Q: The target is a DUF7768 domain-containing protein: MAEFKHRALGLNQKNKVIFIAMSKHLFYFRRHAVKYVLEKGYSPISQFGIFDYFVTDTVDRNTVVIANNNLIRVSDEMWVFGPISDGVLAEIELVKEWEKPIKYFKITREKDIQEVEEVKNKEDLEFESLDLKKAFFKLN

The starting nanobody, numbered sequentially, is: EVQLVESGGGQVETGGSLRLSCQASGSLLSIYITAWFRQRPGKEREFVATILNINGRTTYGSSVKGRFTISRDNAKSTVYLQMNSLKPEDTAVYYCYAILFQDSSWGQGTQVTVSS

Backbone model:
Amino acid sequence: MAEFKHRALGLNQKNKVIFIAMSKHLFYFRRHAVKYVLEKGYSPISQFGIFDYFVTDTVDRNTVVIANNNLIRVSDEMWVFGPISDGVLAEIELVKEWEKPIKYFKITREKDIQEVEEVKNKEDLEFESLDLKKAFFKLN
Amino acid sequence: EVQLVESGGGQVETGGSLRLSCQASGSLLSIYITAWFRQRPGKEREFVATILNINGRTTYGSSVKGRFTISRDNAKSTVYLQMNSLKPEDTAVYYCYAILFQDSSWGQGTQVTVSS
């Protein structure tokens, strides 16, 4: 078998596709989440990078929702970053109905550097409201 | 933003029934999750029931399971809470809550009072 010399041809391995779920209130963190997924060796889908303010302001809401759901459907896993918001809770339930793996990550801050740490115990999950926490534990 | 209007509250005696309605200003098809919460006097708001849009799966709080039923009618853009075998501890303001893509909304609440 001839050895490929072109760099792009050697960079053709398959890896998992990860849908990044995070609160709109964490918009500032969206690029850090993408970086984290890439550094773990996976391919990220970032809804904030695809459905930005212009798209969500000018395209029919149902059309955007259908597209977002299809991006979730083609992903292998969902990784949830930061406190769980209402929108993230809805996406978690969708992913569970499609029987896809979910991982949860908390965002911590040390000396002005934000870090990501996987949450292994559901009791350590953070929520944007007590009502969302109550709903999550009844649904999961 | 979707607007939610609850109705159907009122006074009823112990053992009675009421049906609450939550009408959405738009199509229920754009809503991922609809839930009922309640707030009893002097207490934190508590979970009552949910219905998932994708498959209609329902979940109930332990204190109401077997007595309350959540359902939906997409043609009327309405979610219902059928409350049977009511008890004085069911006295509360009942709130409808809907989660959509990147948005959510609470109704203004409807009072349910269960007398002894």
């Amino acid at each position: 078998m001839a050895e490929f010399k072109h760099r792009a041809l050697g960079l053709n391995q398959k890896n998992k596709v990860i849908f990044i779920a995070m609160s709109k209130h964490l918009f500032y963190f969206r690029r850090h989440a993408v970086k984290y997924v890439l550094e773990k060796g996976y391919s990220p889908i970032s809804q904030f990078g695809i459905f930005d303010y212009f798209v969500t302001d000018t395209v029919d809401r149902n059309t955007v929702v259908i597209a977002n759901n299809n991006l979730i459907r083609v992903s292998d896993e969902m990784w949830v970053f930061g406190p769980i918001s209402d929108g993230v809770l809805a996406e978690i339930e969708l992913v569970k109905e499609w029987e896809k793996p979910i991982k949860y990550f908390k965002i911590t801050r040390e000396k002005d550097i934000q870090e990501v740490e996987e949450v292994k115990n559901k009791e350590d999950l953070e929520f944007e409201s007590l009502d969302l926490k109550k709903a999550f534990f009844k649904l999961n | 933003e979707v607007q939610l209007v609850e109705s159907g509250g009122g006074q009823v005696e112990t053992g009675g029934s009421l049906r609450l309605s939550c009408q959405a200003s738009g199509s229920l098809l754009s809503i991922y999750i609809t839930a009922w919460f309640r707030q009893r006097p002097g207490k934190e708001r508590e979970f009552v029931a949910t219905i998932l849009n994708i498959n209609g799966r329902t979940t109930y709080g332990s204190s109401v399971k077997g007595r309350f039923t959540i359902s939906r009618d997409n043609a009327k853009s309405t979610v219902y809470l059928q409350m049977n075998s009511l008890k004085p501890e069911d006295t509360a303001v009942y709130y409808c809550y809907a989660i959509l893509f990147q948005d959510s909304s609470w109704g203004q609440g409807t009072q349910v009072t269960v007398s002894s």

A: All structures and binding changes here are computed predictions, not measurements.

Q: With the starting nanobody as the template, is Y32S a gain-of-affinity mutation?

A: No, predicted affinity falls sharply. In CDR1, Y32 rests against target V65, N69 and A90 and hydrogen-bonds to N69. Serine is probably too short to do the same, though the candidate has no reliable pose to confirm that.

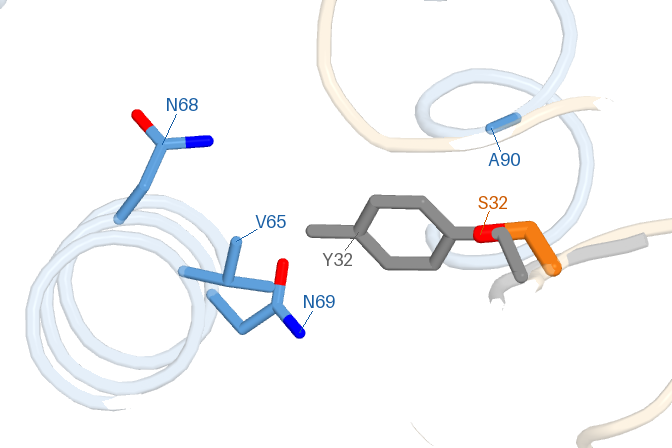
Y32S beside target V65, N69 and A90, with the old side chain gray, the new one orange and target residues blue. These views use one predicted model apiece and draw its polar contacts as dashes; the text goes by what most predictions agree on, which may be fewer bonds.

Q: How would a candidate carrying L52T, R57Y, Y97M and D103E fare?

A: Likely far worse than the template. In CDR2, R57Y removes the charge that pairs with target E93 and E97, and L52T shortens a side chain touching E93. The CDR3 mutations alter only marginal contacts, but no single culprit can be isolated.

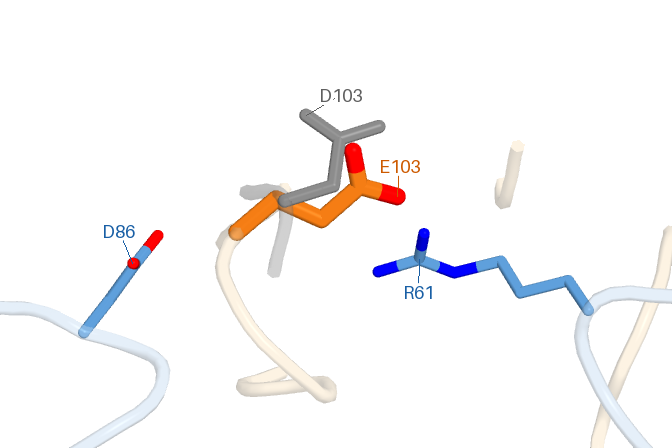
D103E near target R61 and D86.

Q: Is S104H affinity-enhancing, affinity-reducing or neutral?

A: Strongly affinity-reducing, by prediction. S104 in CDR3 sits against target D86 and hydrogen-bonds to it. A histidine ring may be too bulky for so close an approach.

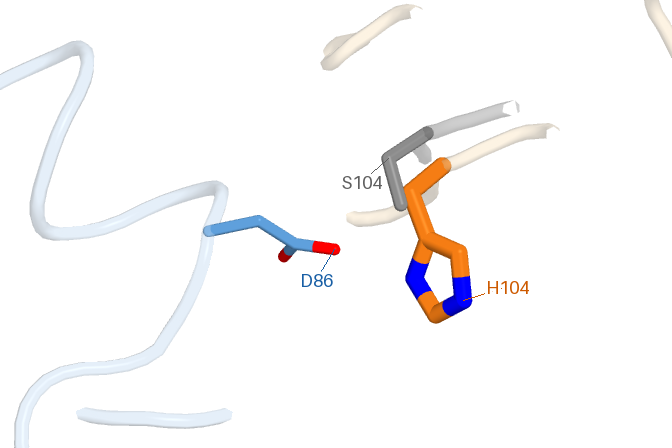
S104H next to target D86.

Q: Does N55Y make a better or a worse binder?

A: A worse one, as modelled. N55 in CDR2 hydrogen-bonds to target E97. Tyrosine can also donate a hydrogen bond, but its much longer reach probably misplaces the donor.

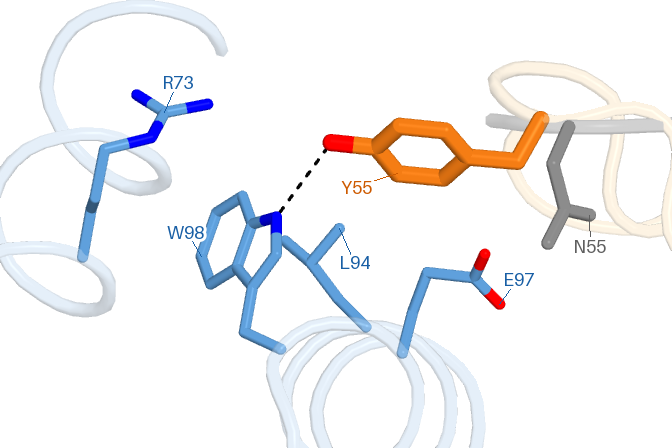
N55Y with target R73, L94, E97 and W98.

Q: Tag the candidate with I33S, L52K, I54V and I99V: better, worse or tie.

A: Worse, by a wide predicted margin. Across the binder's three CDRs, I33 meets target A90 and E93, L52 meets E93, I54 meets L94 and W98, and I99 meets D86. Making them all smaller or more polar plausibly erodes that packing.

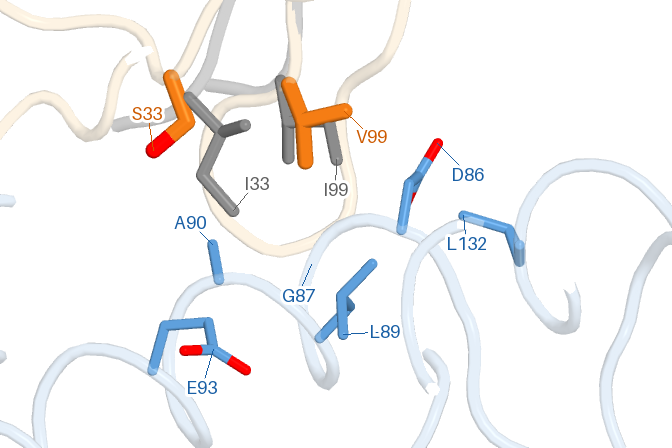
I99V and I33S, overlaid on the template's pose, near target D86, L89, A90 and E93.

Q: A colleague asks about F101L. How does its binding compare with the template's?

A: It is expected to be weaker. F101 in CDR3 lies against target V64, V65 and N68, while its backbone hydrogen-bonds to R61. Leucine remains hydrophobic, so the broad, flat ring seems to matter.

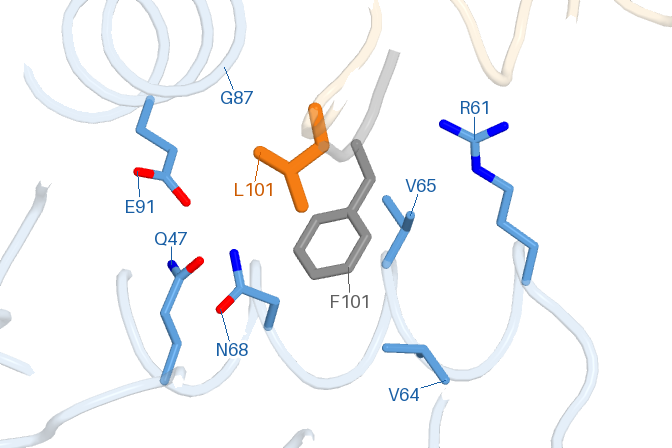
F101L among target R61, V64, V65 and N68.

Q: Do S30R, Y32S, Y97L and L100I together raise affinity?

A: No, computed affinity drops steeply. Binder S30 and Y97 only graze the target, and L100 leans on target R61. Y32S is already very costly alone, so the result says little about the other three.

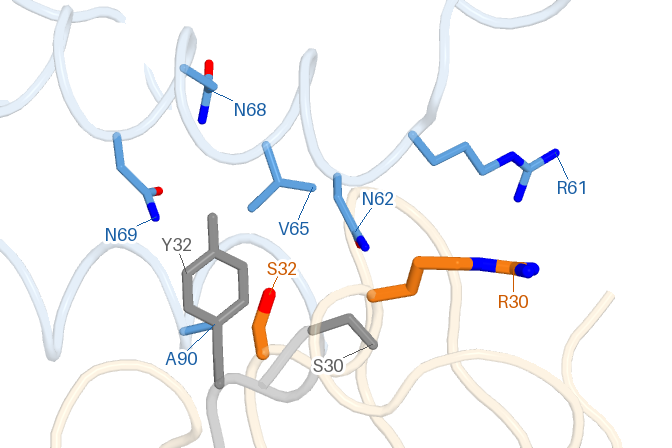
Y32S and S30R with target R61, N62, V65 and N69.

Q: Were the binder to carry Y32L, how would it fare?

A: Likely much worse than the template. Leucine offers target V65 and A90 more hydrophobic surface than serine does, but has no ring and cannot hydrogen-bond to N69. Hydrophobicity alone appears insufficient.

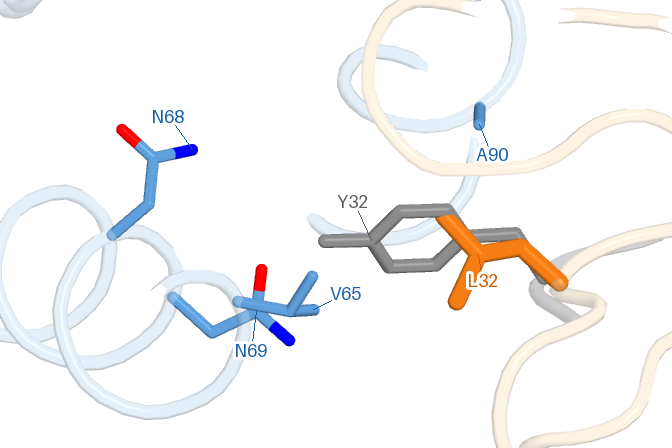
Y32L facing target V65, N69 and A90.

Q: How would you categorise L52N?

A: As strongly affinity-reducing in the prediction. Binder L52 nestles against target E93, and glutamate has a nonpolar stem beneath its charge. Asparagine is similar in size to leucine, so its polarity is a plausible cause.

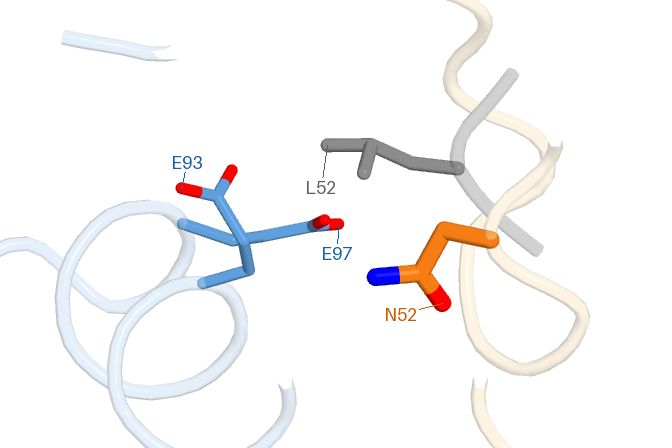
L52N beside target E93 and E97.

Q: Do T59E, Y97R, I99Y and Q102I give a better or a worse binder?

A: A far worse one is predicted. Binder T59 touches target K138 and L139, I99 adjoins target D86, and the Q102 backbone hydrogen-bonds to target K24. New charges and bulk could upset these contacts, but without a dependable pose the cause stays open.

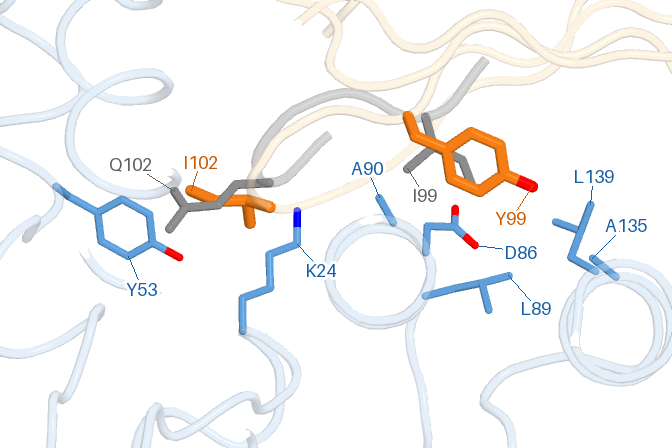
Q102I and I99Y with target K24, D86, L89 and A90.

Q: Better, worse or tie for Y32N?

A: Much worse, as computed. Asparagine can form hydrogen bonds, but probably cannot reach target N69 while also covering V65 and A90. Polarity alone seems no more sufficient than hydrophobicity.

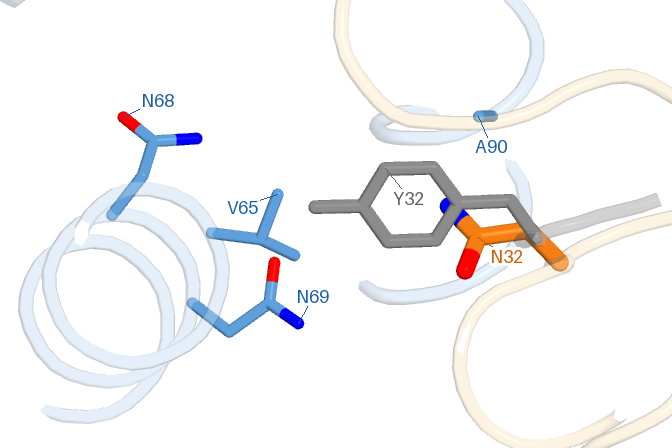
Y32N near target V65, N69 and A90.

Q: What should I tell my colleague about S30N, Y32W, I54N and I99Y combined?

A: Expect far poorer binding. Tryptophan keeps binder position 32 aromatic, but is larger and lacks the hydroxyl, while I54N makes a contact with target L94 and W98 polar. With four mutations at once, tryptophan itself cannot be judged.

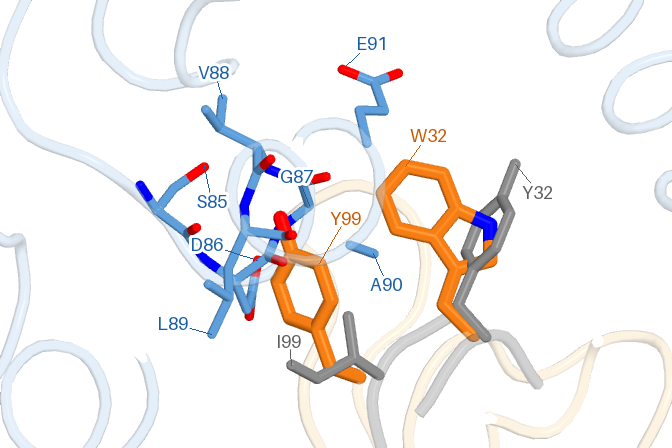
Y32W and I99Y, overlaid on the template's pose, near target D86, G87, L89 and A90.

Q: Is L100G a gain-of-affinity mutation?

A: Yes, predicted affinity improves, and this candidate becomes the template. CDR3 gives up leucine's packing against target R61, but binder D103 gains a salt bridge to that arginine, and S104 gains a backbone hydrogen bond to target D86. Glycine may give the loop room and flexibility to settle.

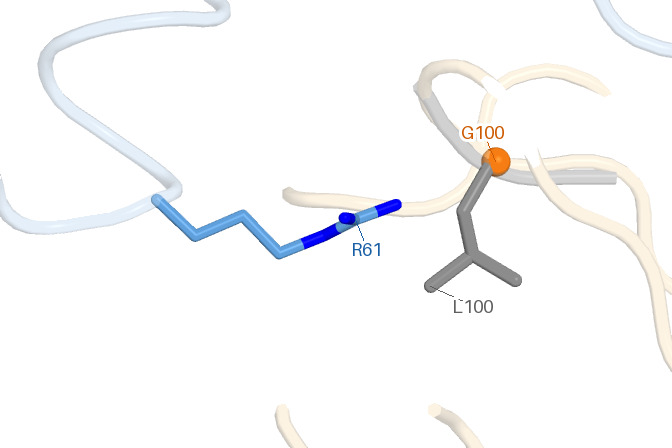
L100G beside target R61.

Q: How would Y32R fare against this new template?

A: Likely far worse. Binder Y32 still hydrogen-bonds to target N69 and touches A90. Arginine has reach and hydrogen-bond donors, but a flexible, charged chain apparently cannot replace the rigid ring.

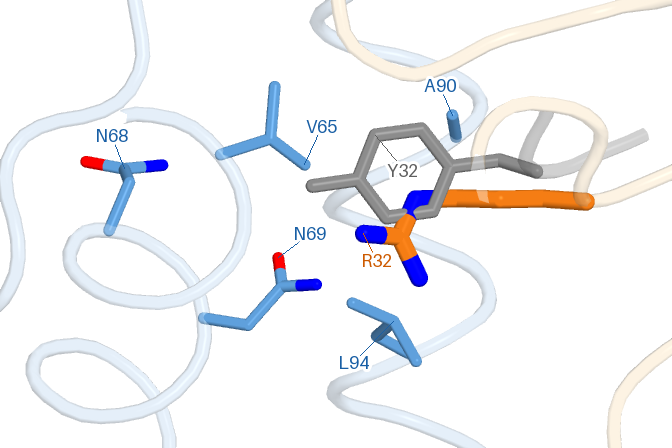
Y32R with target V65, N69, A90 and L94.

Q: Categorise L29D, T50G, I54L and S104G together: enhancing, reducing or neutral.

A: Affinity-enhancing, as modelled, so all four join the template. Binder D29 now brushes target N62, and position 54 shifts from target L94 and W98 to E97. Binder position 50 loses contact with target L139, which I33 picks up. G104 keeps the backbone bond to target D86, consistent with a small residue suiting that spot. Binder R57 and T59 gain hydrogen bonds to the target backbone, though D103 loses its bridge to R61. No one mutation can take the credit.

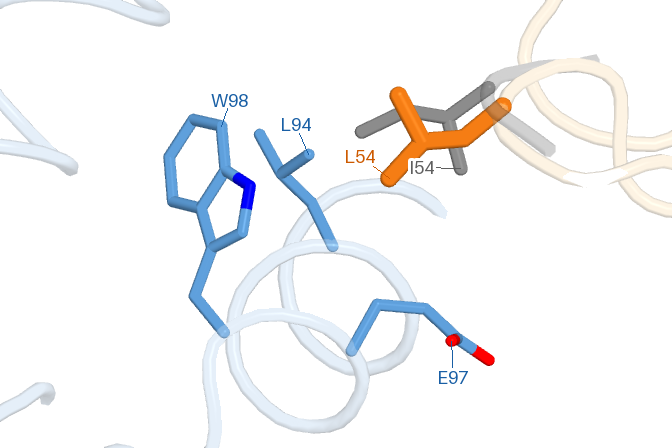
I54L near target L94, E97 and W98.

Q: Does N53S make the binder better or worse?

A: Better, by prediction, and it is carried forward. Neither residue at this CDR2 position steadily touches the target. Elsewhere, binder S27, D29 and I99 gain packing against target R61, N62 and L89 respectively, while I33 leaves L89 and the new hydrogen bonds from R57 and T59 disappear. The effect may be indirect; the contacts do not clearly explain it.

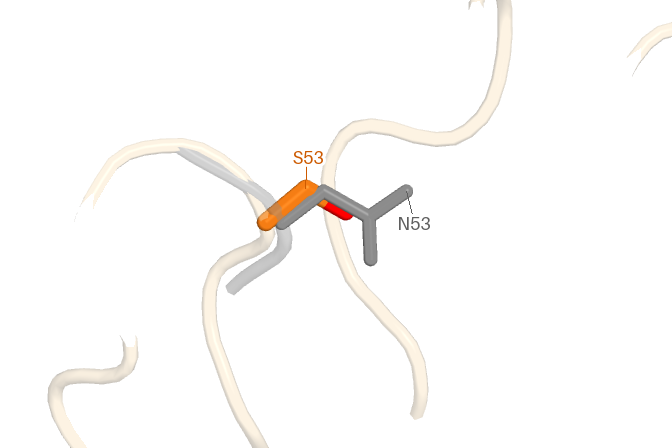
N53S, with no target residue close enough to draw.

Q: Tag R57K as better, worse or tie.

A: A predicted tie, so the template keeps arginine. Lysine retains the salt bridge to target E97 but not the one to E93. A positive charge reaching E97 may be enough.

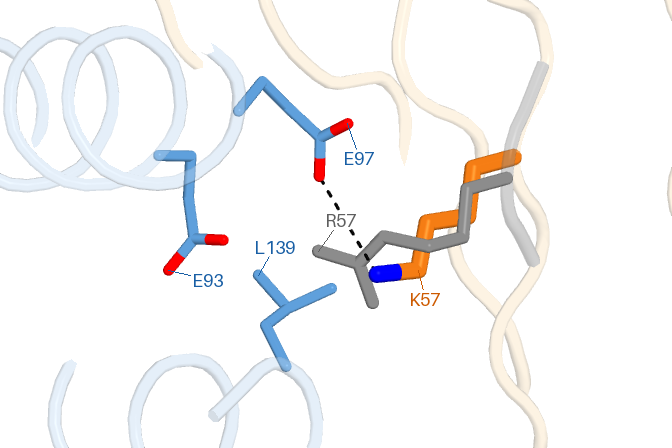
R57K with target E93, E97 and L139.

Q: My colleague wonders about Y32R, Y97F, G100N and Q102K together. What is your opinion?

A: Binding is predicted to be far weaker. Y32R, very damaging alone, could account for that. Y97F also removes the hydroxyl that can bond to target D86, Q102K replaces an amide now bonded to target Q47, and G100N may restrict the loop.

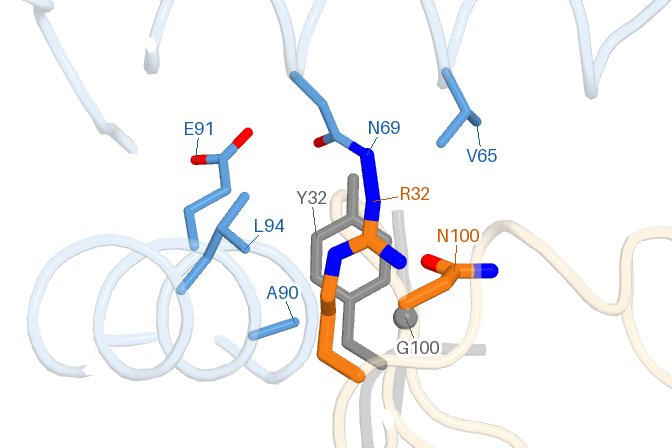
Y32R and G100N among target V65, N69, A90 and E91.

Q: Which design is best overall?

A: The one carrying L29D, T50G, N53S, I54L, L100G and S104G, predicted to bind far better than the start, with a confidently modelled interface: EVQLVESGGGQVETGGSLRLSCQASGSLDSIYITAWFRQRPGKEREFVAGILSLNGRTTYGSSVKGRFTISRDNAKSTVYLQMNSLKPEDTAVYYCYAIGFQDGSWGQGTQVTVSS

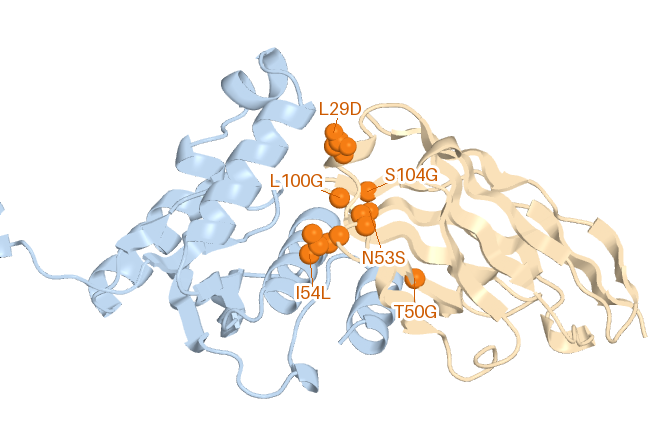
The whole final complex, with the target pale blue, the binder pale orange and side chains that differ from the start as orange spheres.

Q: What does this target want from a binder?

A: The predictions favor aromatic rings against its helices: tyrosine at binder position 32, covering target V65, A90 and L94 and bonding to N69, and phenylalanine at 101, against target V64, V65 and N68.

Facing acidic target E93 and E97, they favor leucine at binder position 52, a short hydrogen-bond donor at 55 and a positive charge at 57. In CDR3, glycine suits position 100 and is accommodated at 104, with Y97 and I99 meeting target D86. The binder's framework F37, E44, R45, F47 and W106 add packing and salt bridges along target D131 to K138, though no candidate tests them.

The predictions argue against serine, leucine, asparagine or arginine at binder position 32, losing the ring at 101, making 52 polar, and placing bulky rings at 55 or 104.